Mutations of a nanobody against a DUF488 domain-containing protein

The nanobody covered a mostly helical surface of its target, a DUF488 domain-containing protein from a Thorarchaeota archaeon, where charged side chains lay beside hydrophobic ones. All structures and binding changes described here were computed, and none was confirmed by measurement. Numbering runs sequentially along each chain, not by an antibody scheme.

Target: MKKLYTSYYAKSGNDPNAIAISAKAPSFYKGPFYSLLAPTWDLLNAYKSGEVDERGYTEWYLRLLIQDRKLQPQKVVDELPDGSILLCYEGPGKFCHRHIVAEWLESNTDVTVTEIKPIAPHDPVDDLLQF

Starting nanobody: QVQLVESGGGSVQPGGSLRLSCVVSGYSFLLRLIGWFRQVPGKGLEWVSGIRVLFGKTYYADSVKGRFTISQDNAKNTVYLQMNSLKPEDTAMYYCAAAKLYSSSPGGYKYWGKGTQVTVSS

Predicted structure:
């Protein structure tokens, strides 16, 4: 069974399994893109301006993938190598389209998609709140 | 940061119906797995039903399949458990719970409500 991962550039941008799914990547990133999963600039700008919230972003992004780009989730899984790490900018726990992709693929295929966790932080106070 | 509030519990006769509600506050309701659990005093928690909100995928324990229906109203950030053909064995404290974001792991329910009592008796 294929395993896929999500992460962000600061954590995993130098990993040989990294695949960018953002509209743009930081200058240090030298890996491939899977551009069909990138949001459009119109969607990003609408979110940054407050025109859409997280729900609006999610609905718009799914329409982009499914209706506009007509992506088939199994075909996307088949095109991604086993162990691929799908990257965008936002750090852990932040809203990001990589999480929408994870849910879309897991709900519509047999793949597992797991966020790569940081090593347990040596800053102890808030770790317990995540249980 | 995620809070869940159950309501709709009460007392009914066997064969009756109740609808429980779970209002979920906090981030990313659409990306949650929401579950219902129940507990009889002196016993452990029993998973009852679950829903993956974004695509509406539903799951049921065998003991409730065909009698209970989980559903959602995304405009109200609410998950429902419609309980029909209730039996005395369904008497329990019912809790809703939300999994951590991107949890594909079993047992990833991190956030819990305080519960609502359901009592089925003559």
């Amino acid at each position: 069974m294929k395993k896929l991962y999500t992460s962000y550039y600061a954590k995993s941008g130098n990993d040989p399994n990294a695949i960018a799914i953002s509209a743009k990547a930081p200058s240090f990133y030298k890996g491939p893109f899977y551009s069909l999963l990138a949001p459009t600039w119109d969607l990003l700008n609408a979110y940054k301006s407050g025109e859409v919230d997280e729900r609006g972003y999610t609905e718009w992004y799914l329409r982009l993938l499914i209706q506009d780009r007509k992506l088939q989730p199994q075909k996307v899984v088949d095109e991604l190598p086993d162990g691929s790490i799908l990257l965008c900018y936002e750090g852990p726990g932040k809203f990001c389209h990589r999480h929408i992709v994870a849910e879309w693929l897991e709900s519509n295929t047999d793949v597992t998609v797991t966020e790569i966790k940081p090593i347990a932080p040596h800053d102890p106070v808030d770790d317990l709140l995540q249980f | 940061q995620v809070q869940l509030v159950e309501s709709g519990g009460g007392s009914v006769q066997p064969g009756g119906s109740l609808r429980l509600s779970c209002v979920v506050s906090g981030y990313s309701f659409l990306l949650r797995l929401i579950g219902w659990f129940r507990q009889v005093p002196g016993k452990g928690l029993e998973w009852v039903s679950g829903i993956r909100v974004l695509f509406g995928k539903t799951y049921y324990a065998d003991s409730v399949k065909g009698r209970f229906t989980i559903s959602q109203d995304n405009a109200k950030n609410t998950v429902y458990l419609q309980m029909n053909s209730l039996k005395p064995e369904d008497t329990a404290m019912y809790y809703c719970a939300a999994a951590k974001l991107y949890s594909s792991s079993p047992g990833g329910y991190k956030y819990w409500g305080k519960g609502t009592q359901v009592t089925v008796s003559s």

In the starting model, the binder's CDR1 hydrogen-bonded to target Glu54 through Ser28, and laid Leu30 against target Arg55 and Thr58. In CDR2, Arg52 formed salt bridges with target Glu103 and Glu106, while Leu54 and Phe55 met target Leu62. In CDR3, Tyr102 rested on target His99. This design was the first template, the best design so far on which each trial was built.

Trial 1 changed binder tyrosine 27 to phenylalanine and arginine 52 to serine. In the prediction, the variant seemed to bind less strongly than the template. Tyr27 in CDR1 had only grazed target Glu54, whereas Arg52 had paired with two target glutamates. The variant could not be placed reliably, but losing that positive charge was the likelier cause.

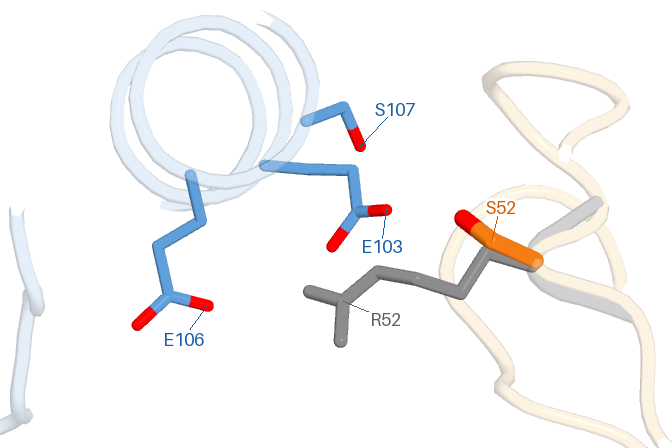
Arginine 52 to serine, overlaid on the template's pose, with the old side chain gray, the new one orange, and target Glu103, Glu106 and Ser107 blue. Here and below, any dashes link polar atoms that lie close in one sampled model; the discussion ignores those that don't recur across predictions.

Trial 2 changed serine 103 to glycine and serine 105 to aspartate, both in CDR3. Predicted affinity was higher, and the variant became the template. Neither serine had held a steady contact; Gly103 now just brushed target Glu115, and Asp105 stayed free. The binder shifted, however, bringing its Leu33, Phe37 and Tyr59 against target Leu128, Phe131 and Leu129, respectively. The benefit probably came indirectly, from covering the target's hydrophobic C-terminal tail.

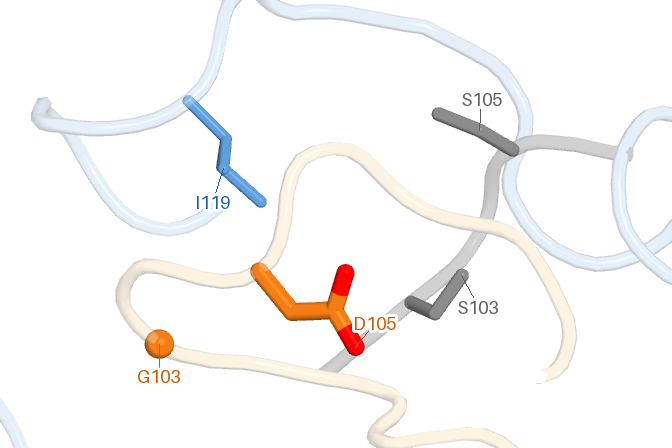
Serine 103 to glycine and serine 105 to aspartate near target Ile119, with the old binder overlaid on the new pose.

Trial 3 changed lysine 57 to leucine and serine 104 to tryptophan. The computed effect on binding was strongly negative. Lys57 in CDR2 had touched target Ser107 and hydrogen-bonded to its backbone, a bond leucine's side chain cannot make. Ser104 in CDR3 had no steady partner, but tryptophan may have been too bulky there. No dependable pose emerged.

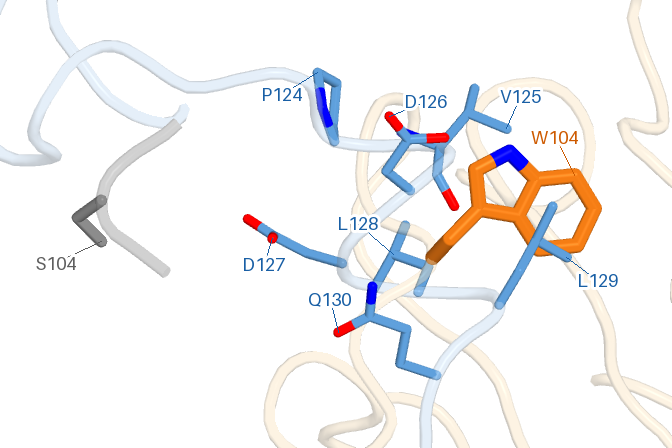
Serine 104 to tryptophan, overlaid on the template's pose beside target Pro124 through Gln130.

Trial 4 changed arginine 52 to glutamine and tyrosine 59 to lysine, both in CDR2. The pair was predicted to make binding much weaker, and left the pose uncertain. Neutral glutamine could not keep the salt bridges to target Glu103 and Glu106, and lysine put a charge where a ring had covered target Leu129. Either could have contributed.

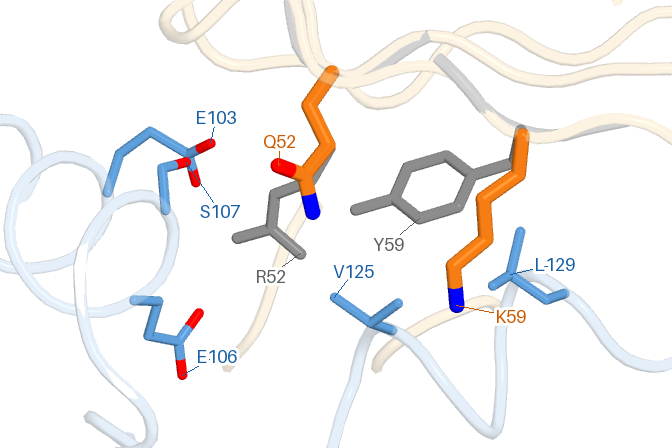
Arginine 52 to glutamine and tyrosine 59 to lysine, overlaid on the template's pose near target Glu103, Glu106 and Leu129.

Trial 5 changed glycine 103 to serine and serine 104 to alanine. This form performed worse than the template in the model. Binder Ser103 had no steady contact, and Ala104 only skimmed target Thr114, Glu115 and Lys117. The pose moved and all three tail contacts gained in trial 2 disappeared, suggesting that Gly103 had helped them form, although the alanine could also have disturbed them.

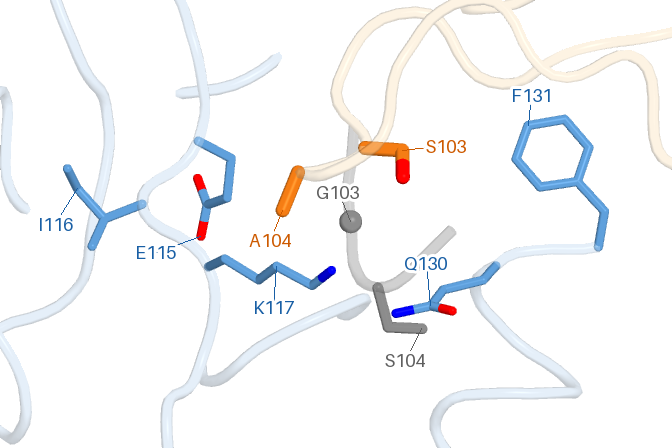
Glycine 103 to serine and serine 104 to alanine near target Glu115 and Lys117, with the old binder overlaid on the new pose.

Trial 6 changed arginine 52 to isoleucine and tyrosine 109 to lysine. The computed verdict was a large loss. Besides its salt bridges, Arg52 had leaned on target Val125, while Tyr109 in CDR3 had lain against target Leu128 and hydrogen-bonded to its backbone. Disturbing both sites may explain why no clear pose remained.

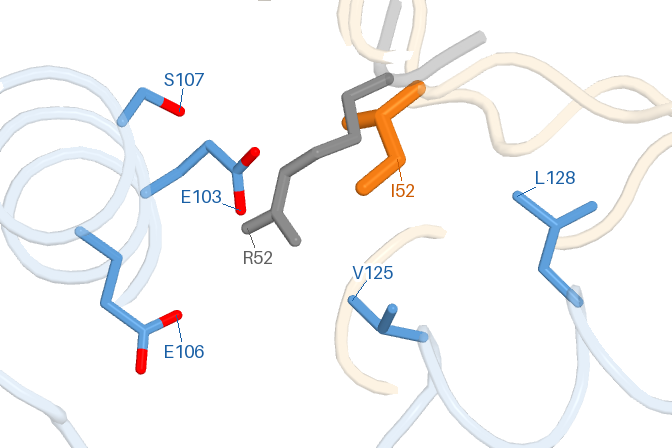
Arginine 52 to isoleucine, with target Glu103, Glu106, Val125 and Leu128.

Trial 7 changed arginine 52 to proline and glycine 107 to alanine. As modelled, the variant appeared to bind far less strongly than the template, and its placement was unresolved. Gly107 in CDR3 had scarcely reached target Leu128, so suspicion fell more on proline, which removed the charge facing the glutamates and may have strained CDR2.

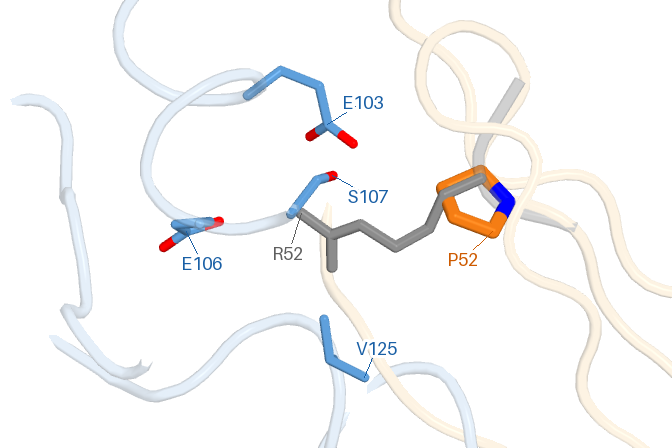
Arginine 52 to proline, overlaid on the template's pose near target Glu103 and Glu106.

Trial 8 changed arginine 52 to isoleucine and alanine 99 to valine. Predicted affinity was much lower, with no trustworthy pose. Isoleucine offered the target's glutamates no countercharge, and valine may have crowded the spot where the small Ala99 of CDR3 had met target Leu128.

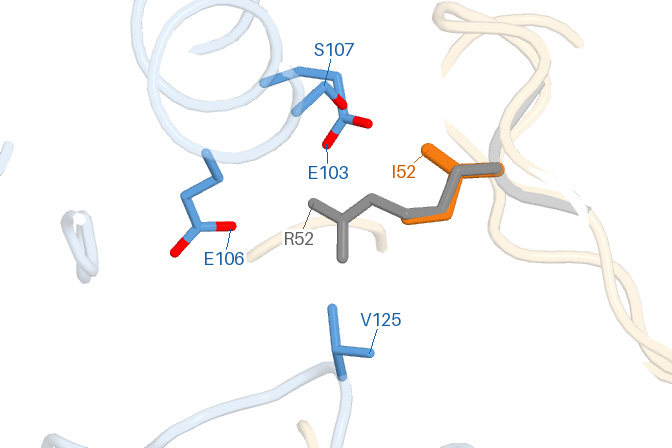
Arginine 52 to isoleucine, overlaid on the template's pose near target Glu103, Glu106 and Val125.

Trial 9 changed phenylalanine 29 to methionine in CDR1 and glycine 108 to asparagine in CDR3. The modelled effect on binding was negative. The old residues had lightly touched target Arg55 and Leu128, respectively; neither replacement held a contact. As the pose shifted, binder Leu54 reached target Thr58, but binder Leu33 and Tyr109 lost their packing against target Leu128, as did binder Tyr59 against target Leu129. The looser hold on the tail probably outweighed the new contact.

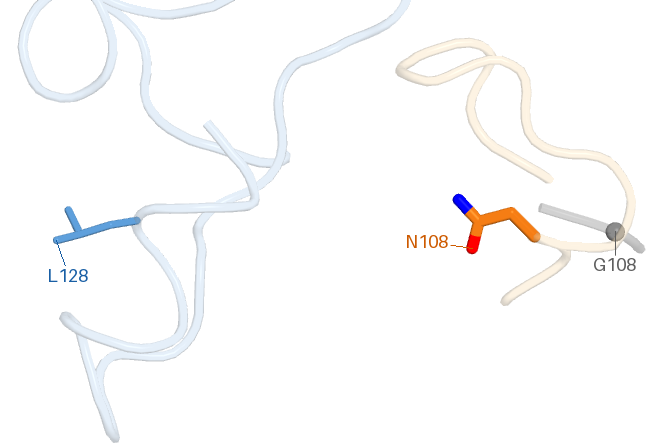
Glycine 108 to asparagine, with target Leu128.

Trial 10 changed tyrosine 102 to leucine and glycine 103 to proline. These mutations were expected to weaken binding. Leucine removed the ring that had rested on target His99, and proline restricted the backbone where glycine had brushed target Glu115. Either may have unsettled CDR3, but there was no reliable pose to inspect.

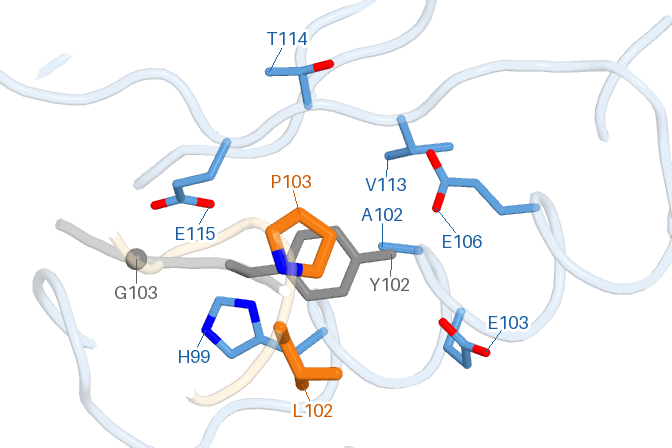
Tyrosine 102 to leucine and glycine 103 to proline, with target His99, Glu103 and Glu115.

Trial 11 changed tyrosine 59 to tryptophan and tyrosine 102 to proline. This form was predicted to perform far worse than the template, and could not be positioned with confidence. The tyrosines had contacted target Leu129 and His99, respectively. Tryptophan at least remained aromatic, so proline, which lacks an aromatic face and constrains the loop, seemed the more disruptive mutation.

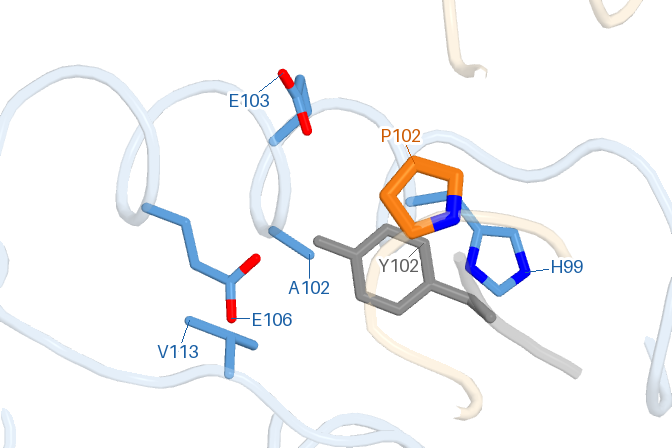
Tyrosine 102 to proline, with target His99, Ala102 and Glu103.

Trial 12 changed arginine 52 to leucine and glycine 103 to tyrosine. The prediction was a heavy loss, with no settled pose. Leucine could not form salt bridges with target Glu103 and Glu106, and tyrosine added bulk near target Glu115, where CDR3 may have needed glycine's freedom.

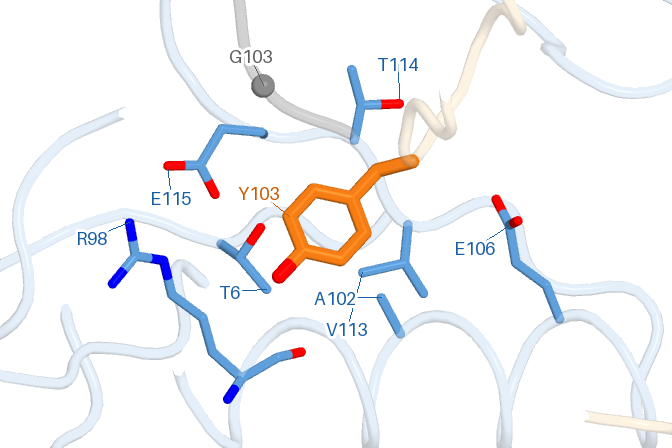
Glycine 103 to tyrosine, overlaid on the template's pose near target Arg98, Val113 and Glu115.

Trial 13 changed leucine 30 to isoleucine and proline 106 to threonine. The variant was predicted to bind far more strongly and became the template. Binder Leu30 had lain against target Arg55 and Thr58; Ile30 met Glu54 and Arg55 instead. In CDR3, Pro106 had grazed target Ile119, and Thr106 had no steady partner. The pose shifted, setting binder Leu101 against target His99 and Glu103, and binder Leu54 against target Thr58. Binder Phe55 left target Glu103, and framework Asn74 and Asn77 lost their hydrogen bonds to target Arg55. Isoleucine's different branching, a freer CDR3, or both may have allowed a better fit.

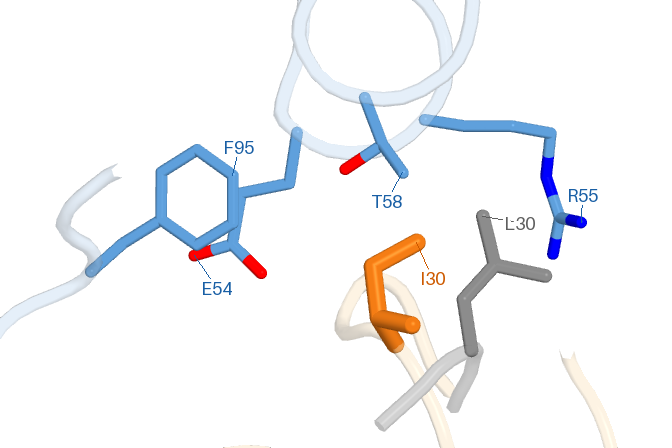
Leucine 30 to isoleucine, with target Glu54, Arg55, Thr58 and Phe95.

Trial 14 changed tyrosine 59 to tryptophan and tyrosine 109 to phenylalanine. The predicted effect on binding was negative. Binder Tyr59 had no steady contact in this template, whereas Trp59 reached target Phe131. Binder Phe109 kept the tyrosine's contact with target Leu129 and added Phe131. Binder Phe55 and Asn77 also regained target Glu103 and Arg55, respectively. These added contacts did not explain the loss.

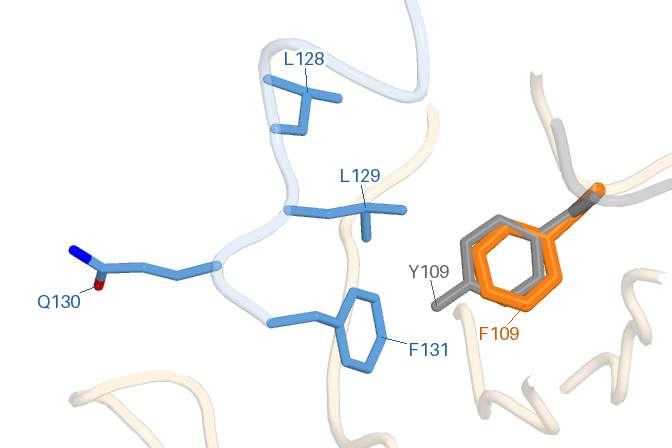
Tyrosine 109 to phenylalanine, with target Leu128 through Phe131.

Trial 15 changed phenylalanine 55 to glutamate and threonine 106 to valine. Together they made computed binding much weaker and left the pose undetermined. Binder Phe55 had nestled against target Leu62, Trp104 and Ser107, while binder Thr106 had no lasting contact. Putting a carboxylate against that largely hydrophobic patch was the more plausible cause.

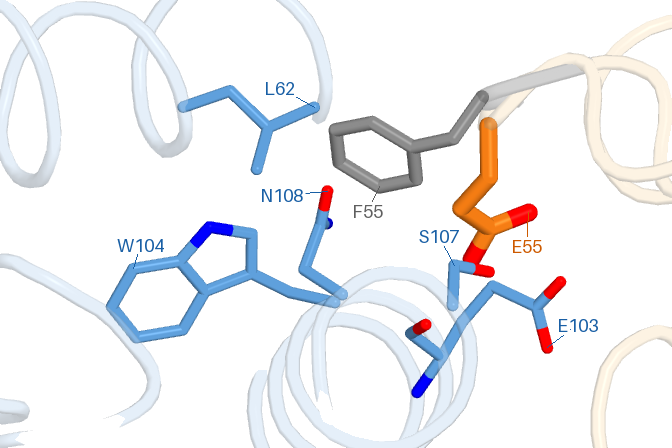
Phenylalanine 55 to glutamate, overlaid on the template's pose near target Leu62, Trp104 and Ser107.

Trial 16 changed isoleucine 30 to leucine and tyrosine 109 to isoleucine. In the model, this form fared worse than the template. Binder position 30 traded target Glu54 and Arg55 for Thr58, and position 109 traded packing against target Leu129 for a backbone hydrogen bond to target Asp126. In the shifted pose, binder Trp47, Phe55 and Trp112 met target Leu128, Glu103 and Val125, respectively, apparently without making up the difference.

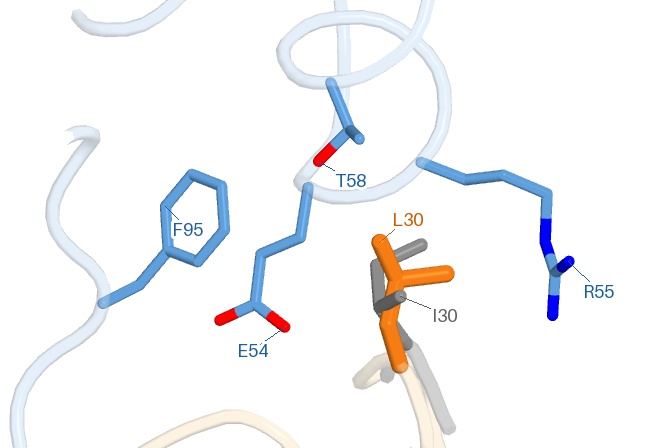
Isoleucine 30 to leucine, with target Glu54, Arg55 and Thr58.

Trial 17 changed isoleucine 30 to leucine and tyrosine 109 to phenylalanine. The computed result was a loss. The pose moved, and binder Leu30 lay against target Arg55 and Thr58, giving up Glu54, while binder Phe109 stayed on target Leu129. This hinted that isoleucine suited position 30 better, although the missing hydroxyl at position 109 could also have mattered.

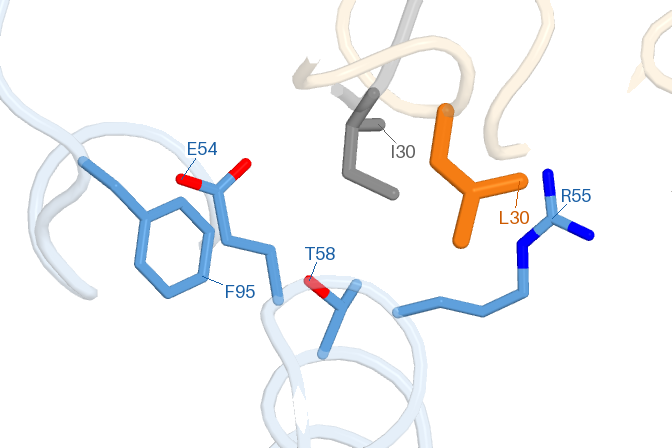
Isoleucine 30 to leucine, with target Glu54, Arg55, Thr58 and Phe95.

The best design came from trial 13 and was predicted to be far better than the start, with a moderately confident interface. It carried leucine 30 to isoleucine, serine 103 to glycine, serine 105 to aspartate and proline 106 to threonine.

Final nanobody: QVQLVESGGGSVQPGGSLRLSCVVSGYSFILRLIGWFRQVPGKGLEWVSGIRVLFGKTYYADSVKGRFTISQDNAKNTVYLQMNSLKPEDTAMYYCAAAKLYGSDTGGYKYWGKGTQVTVSS

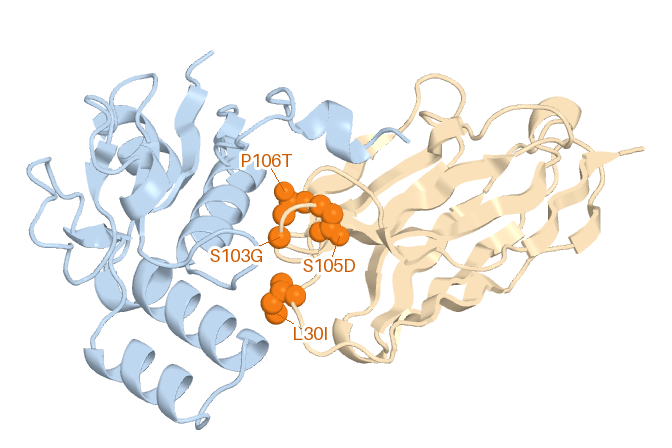
The final complex, with the target pale blue, the binder pale orange and side chains that differ from the start as orange spheres.

The predictions favored positive charge facing target Glu103 and Glu106, supplied in the final model by binder Arg32 and Arg52. Around it they favored hydrophobic packing: binder Phe55 on target Leu62 and Trp104, binder Ile30 on target Glu54 and Arg55, and binder Leu54 and Leu101 beside target Glu103. Binder Tyr102 combined a ring against target Gly93 through Phe95 and His99 with a hydrogen bond to target Glu54. The binder's aromatic Phe37, Tyr109 and Trp112 covered Leu129 and Phe131 in the target's tail. Both improvements included CDR3 mutations with little direct contact, suggesting that loop shape mattered too.

The predictions disfavored variants that neutralized binder Arg52, put an acid at position 55, introduced proline at 102 or 103, or replaced Tyr59, Gly103 or Tyr109. Because mutations always came in pairs, each preference remained an inference, best supported for arginine at position 52.